Student: The target is a DUF192 domain-containing protein from Coriobacteriaceae.

Target sequence: MSFKYDIPCVATTRSGAEVPLSLRAAKTFRDKAIGYMGARSIAKFCGTVYSRGRSFHTLFMRIPVDVCWIGRFDPSNQSWPVVSLDASVAPWRILFAPRGAVGGIEVAPGTFTESDRPLLIRRLD

Starting nanobody sequence: QVQLQESGGGLVQPGGSLRLSCAASGRTDNAVFMSWFRQAPGKEREFVAVAVWGVPLTFYADSVQGRFTVSRDDAKNTVYLQMNSLKPEDTAVYYCAITTLDDDDKFKMYWGQGTQVTVSA

Predicted starting complex, target first:
Amino acid sequence: MSFKYDIPCVATTRSGAEVPLSLRAAKTFRDKAIGYMGARSIAKFCGTVYSRGRSFHTLFMRIPVDVCWIGRFDPSNQSWPVVSLDASVAPWRILFAPRGAVGGIEVAPGTFTESDRPLLIRRLD
Amino acid sequence: QVQLQESGGGLVQPGGSLRLSCAASGRTDNAVFMSWFRQAPGKEREFVAVAVWGVPLTFYADSVQGRFTVSRDDAKNTVYLQMNSLKPEDTAVYYCAITTLDDDDKFKMYWGQGTQVTVSA
Repeated sequence: MSFKYDIPCVATTRSGAEVPLSLRAAKTFRDKAIGYMGARSIAKFCGTVYSRGRSFHTLFMRIPVDVCWIGRFDPSNQSWPVVSLDASVAPWRILFAPRGAVGGIEVAPGTFTESDRPLLIRRLD
Repeated sequence: QVQLQESGGGLVQPGGSLRLSCAASGRTDNAVFMSWFRQAPGKEREFVAVAVWGVPLTFYADSVQGRFTVSRDDAKNTVYLQMNSLKPEDTAVYYCAITTLDDDDKFKMYWGQGTQVTVSA
């Protein structure tokens, strides 16, 4: 399965490292439900942004995924604040948004570490 | 909110076939997946097959790929599992499950009671 990752972003981590990302937006009920089900990999530095969502699942996935929980998009600086990271979430899990999160970003596993988690993800377009 | 009723289990010889059914009742308009799991004695419950609601998309565990087929009858809110070329290793209680996405954007999973499949000479 091939996705179009047309939203260039950069994540800034706790240490100040900048990690380039290419995201796609999940826009429909179907996008939210399917996610990366059945995928054997996610392209490096690629992922999906769900700007609204109180839960995610990894049901029926073949691979783990990094989940960045995000707050509301801030148009003044074109960014999402990152509330927390669930790194390398195993398949067969249902996750609920922590306090302060209104959505999330799923990225390839191993994109981030919990010790140097992302704090902010900025759109470059 | 959703009730699931499995049927079609039984005793079959190796190499035989069975067709399981799972009828969903109650609220199903927020259903996103219908799936089959199984649990053999002394083992953890494992995934078998899933059908995505509303589209012709299915996924299978590697151990059953090519032998089992999941399908839906949307008019009856029923999912089926056609099991061919059955092996003794397929002996288990088979569970139907439905996954919903509620109005609060929360995924929930509901389980049936299970139906026994025994593959024995």

Tutor: Every structure and binding effect here is a computer prediction, not a measurement.

Student: What does V55R in the binder's CDR2 do?

Tutor: Computed binding stays about level. Arginine lies against target R30 as valine does, and binder W53 gains a backbone hydrogen bond to that residue. Pairing two positive charges may offset the gain. The starting sequence remains our template.

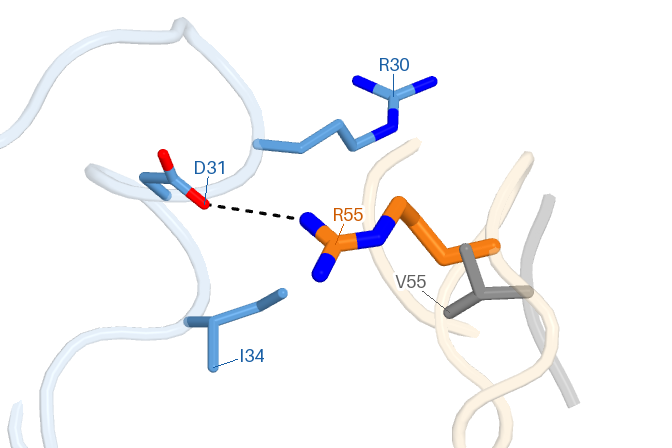
V55R beside target R30, D31 and I34, with the old side chain gray, the new one orange and target residues blue. Throughout, dashed lines are the polar contacts of just the one model drawn; the text goes by what most predictions agree on, which may be fewer bonds.

Student: What about V50P/D104E/M109F, spanning CDR2 and CDR3?

Tutor: The predicted effect is negative, so the template stays. In the template, V50 touches target F60, M109 touches target L59, and D104 only grazes target R54. The variant cannot be placed reliably, so its contacts are unknown. Proline might distort the strand at position 50, but no single mutation can be blamed.

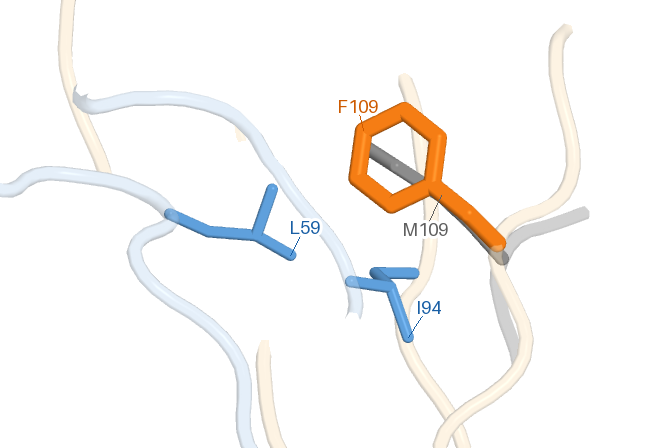
M109F near target L59 and I94.

Student: And S35K/V50A/F59H, in CDR1 and CDR2?

Tutor: Computed binding goes down sharply, and the set is dropped. Binder S35 and V50 normally flank target F60, while binder F59 covers target M37 and G38. No dependable arrangement emerges for the variant. Adding a long, charged side chain and removing nonpolar surface beside the target's ring could both hurt.

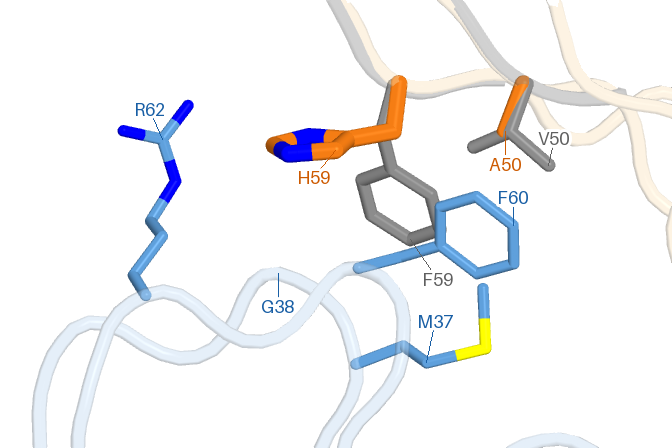
F59H and V50A laid onto the template's pose, with target M37, G38, F60 and R62.

Student: How does F33L/F59E/F107R fare, with a mutation in each CDR?

Tutor: It is expected to reduce affinity greatly and is not kept. Binder F33 sits among target A33, M37, H57 and F60, and binder F107 meets target A33, S55, F56 and H57. Both rings disappear, as does the one over target M37 and G38. The new contacts are uncertain, but charged groups seem poor substitutes for that aromatic packing.

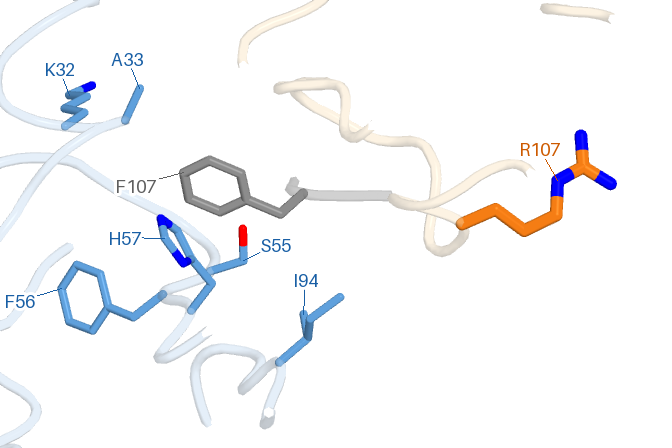
F107R laid onto the template's pose, with target K32, A33, S55, F56, H57 and I94.

Student: What happens with K106I in CDR3?

Tutor: Computed binding goes up. Lysine touches target F96, and isoleucine keeps that contact while also reaching target R54. A nonpolar side chain plausibly suits the ring better, and it removes a positive charge near the arginine. K106I joins the template.

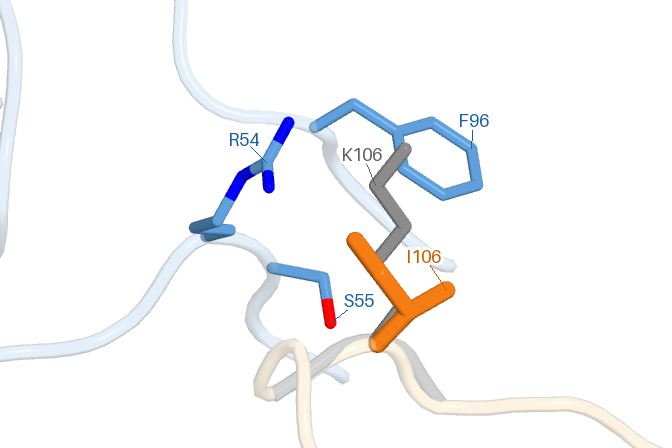
K106I with target R54, S55 and F96.

Student: What about S35D in CDR1?

Tutor: This is expected to reduce affinity, so serine stays. Serine rests against target F60, whereas the aspartate design has no trustworthy bound structure. The likely cost is burying a charge beside a hydrophobic ring, which would also fit the earlier design containing S35K.

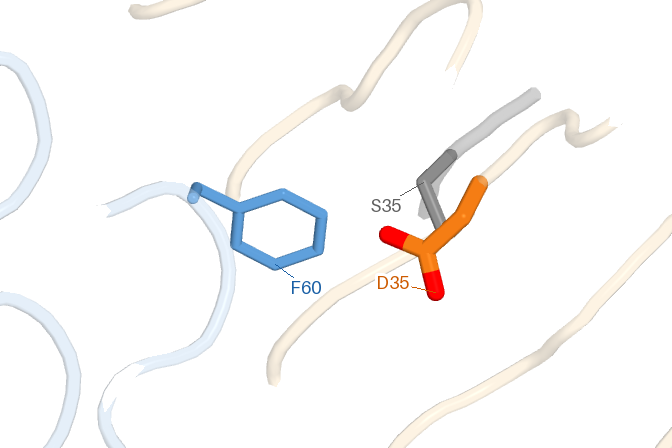
S35D beside target F60.

Student: And L101V/I106F/F107Y, all in CDR3?

Tutor: The predicted effect is neutral, leaving the template unchanged. V101 still touches target F29, and F106 keeps target F96 but loses R54. Of the phenylalanine's partners, Y107 retains only target H57. Binder V32 also leaves target A33, and binder D105 loses its backbone-to-backbone hydrogen bond with target S55. These losses don't explain why the design holds level.

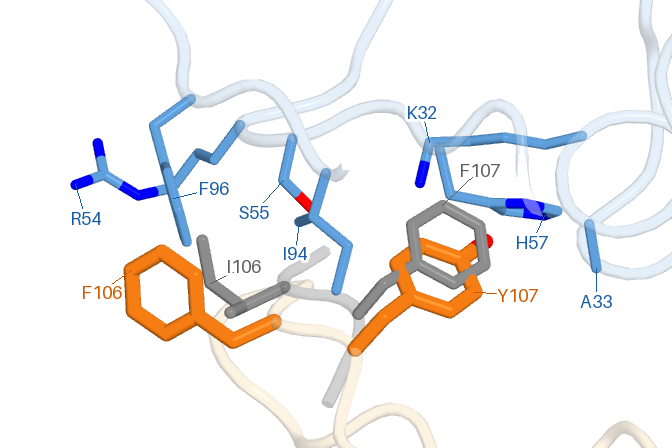
F107Y and I106F among target residues including R54, S55, H57 and F96.

Student: What does V55T do in CDR2?

Tutor: Expected affinity hardly moves, and valine stays. Threonine has a similar shape and makes the same contact with target R30. With arginine also tolerated, this position seems undemanding.

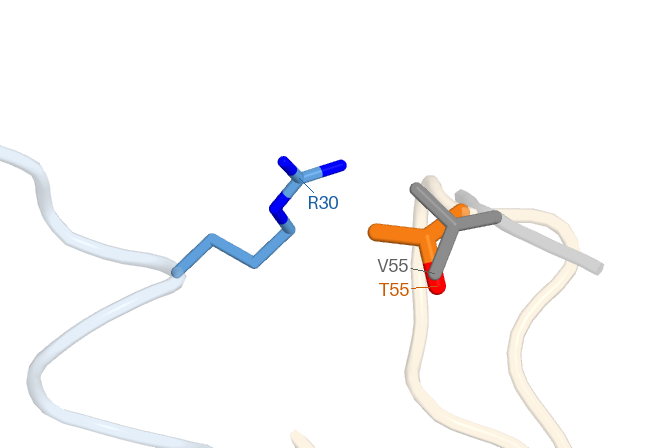
V55T beside target R30.

Student: What about F107R by itself?

Tutor: The predicted effect is strongly negative, and it is discarded. Phenylalanine lies along the target strand from S55 to H57, touches target A33 and makes a backbone hydrogen bond to S55. With arginine, no reliable complex is predicted. The site probably favors a ring, and nearby target K32 may disfavor a positive charge.

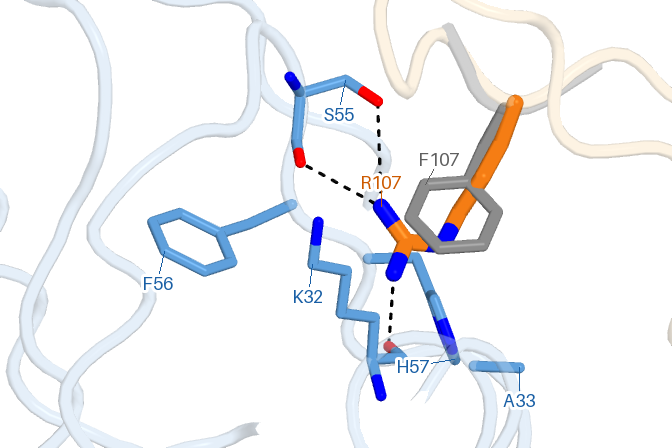
F107R with target K32, A33, S55, F56 and H57.

Student: How about L57D in CDR2?

Tutor: It is expected to enhance affinity greatly. Leucine only brushes target I34, whereas aspartate contacts both I34 and R30 and forms a salt bridge with R30. That charge pairing is the likeliest cause, though other contacts shift too. Binder F59 gains target I34, and binder F107 trades target A33 for I94, while binder L101 and D105 lose target F29 and G53, respectively. L57D enters the template.

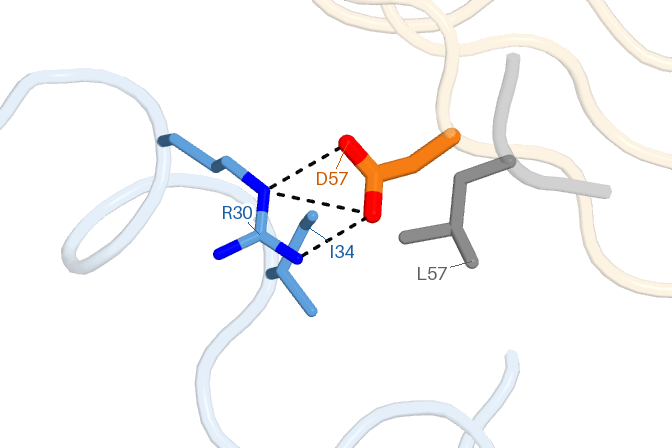
L57D with target R30 and I34.

Student: What does F107W do in CDR3?

Tutor: The predicted effect is positive, and the template takes it on. Tryptophan meets the same target residues, S55, F56, H57 and I94, although the backbone hydrogen bond to S55 is no longer seen. Its broader ring may cover that surface more fully, but the contacts alone don't show why it helps.

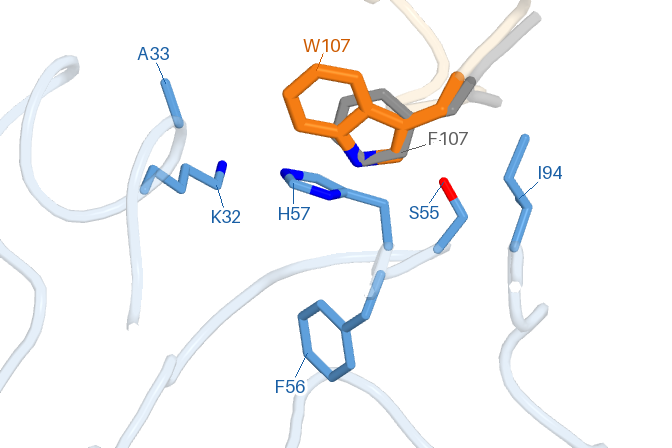
F107W among target K32, A33, S55, F56, H57 and I94.

Student: And V32A/D105V/I106L, in CDR1 and CDR3?

Tutor: Computed binding goes down, so none is carried forward. The three positions still touch target F29, R54 and F96, respectively. Binder V105 and W107 even add hydrogen bonds to the backbone of target S55, and W107 gains target A33, so the contacts don't account for the decline. Losing a negative charge near target K32 and R54 might matter, as might a poorer fit at either other position.

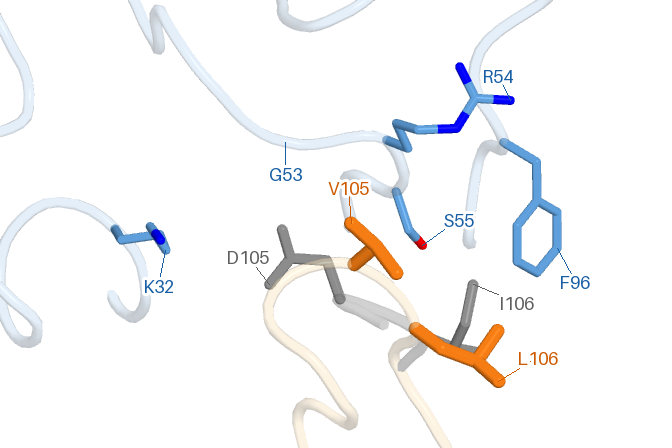
D105V and I106L with target K32, G53, R54, S55 and F96.

Student: What about W107Y?

Tutor: No real change in affinity is expected, and tryptophan stays. Tyrosine covers the same target S55, F56, H57 and I94, with a backbone hydrogen bond to S55. Several aromatic side chains appear to fit here.

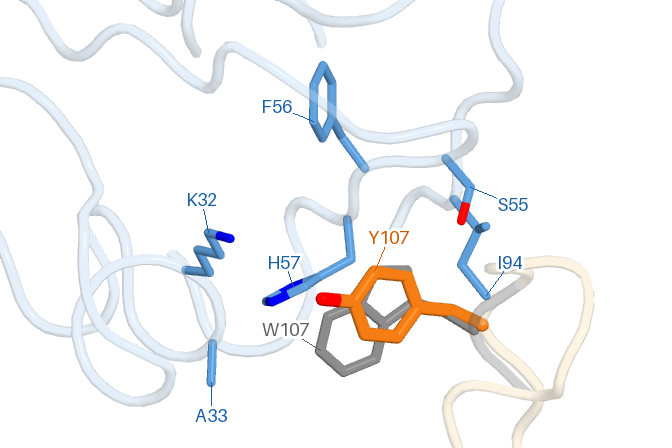
W107Y among target K32, A33, S55, F56, H57 and I94.

Student: What does F33Y do in CDR1?

Tutor: Computed binding is essentially unchanged, so the template keeps phenylalanine. Tyrosine preserves the contacts with target A33, M37, H57 and F60, adding hydrogen bonds to H57 and the backbone of A33. Meanwhile, binder V52 loses target I34. That loss, or the cost of stripping water from the hydroxyl, may cancel the benefit.

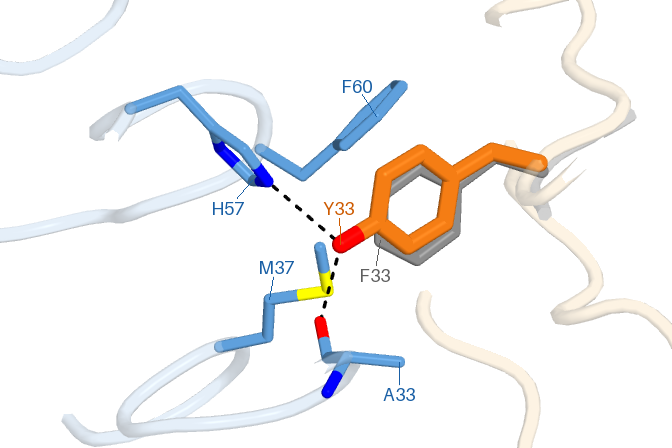
F33Y with target A33, M37, H57 and F60.

Student: And F33Y/W53R/G54Q, across CDR1 and CDR2?

Tutor: Together they are expected to enhance affinity, and all three join the template. Y33 makes the same packing contacts and hydrogen bonds as it does alone, and binder V52 again loses target I34. Binder W107 gains a hydrogen bond to the backbone of target S55. In CDR2, R53 only skims target F29, as tryptophan does, and neither glycine nor glutamine at 54 has a lasting target contact. Since F33Y alone is neutral, something in the CDR2 pair seems to matter, perhaps through loop shape, but its direct contacts offer no explanation.

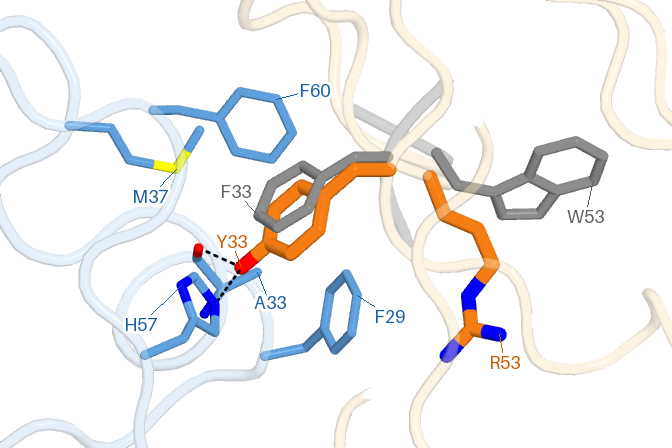
F33Y and W53R with target F29, A33, M37, H57 and F60.

Student: Which design is best overall?

Tutor: The one carrying F33Y/W53R/G54Q/L57D/K106I/F107W. Its predicted binding is far better than the starting nanobody's, and its interface is modelled with confidence.

Final sequence: QVQLQESGGGLVQPGGSLRLSCAASGRTDNAVYMSWFRQAPGKEREFVAVAVRQVPDTFYADSVQGRFTVSRDDAKNTVYLQMNSLKPEDTAVYYCAITTLDDDDIWKMYWGQGTQVTVSA

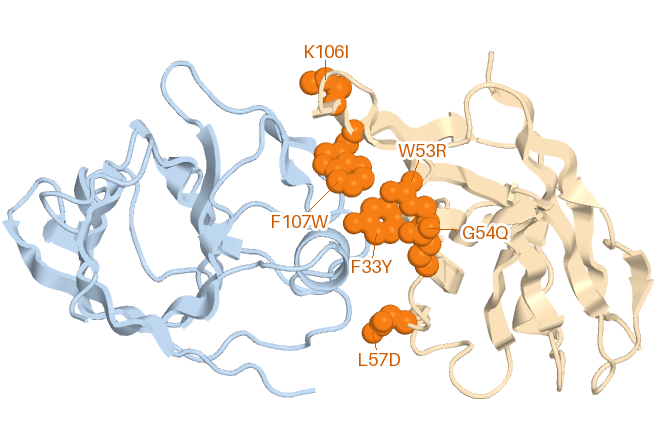
The whole final complex, with the target pale blue, the binder pale orange and side chains that differ from the start as orange spheres.

Student: So what does this target want from a binder?

Tutor: The predictions favor an aromatic core with acidic residues around it. Target F60 is enclosed by binder Y33, S35, F37, F47 and V50, with the framework pair F37 and F47 also meeting target W92. Binder position 33 accepts phenylalanine or tyrosine, and small, neutral serine suits 35. Binder F59 covers target I34, M37 and G38, though its contribution is never isolated. In CDR3, the models favor an aromatic ring at 107, particularly tryptophan or tyrosine, along target S55 to H57, and nonpolar isoleucine over lysine at 106, beside target F96.

The largest predicted gain comes from aspartate at binder position 57, facing target R30. Binder D62 likewise forms salt bridges with target R40 and R62, while binder D104 and D105 make backbone hydrogen bonds to target R54 and S55. Binder position 55 allows more freedom. The predictions argue against a charge at binder position 35 or arginine at 107, and, less certainly, against the mutations at 50, 59 and 105 that appear only in unfavorable combinations.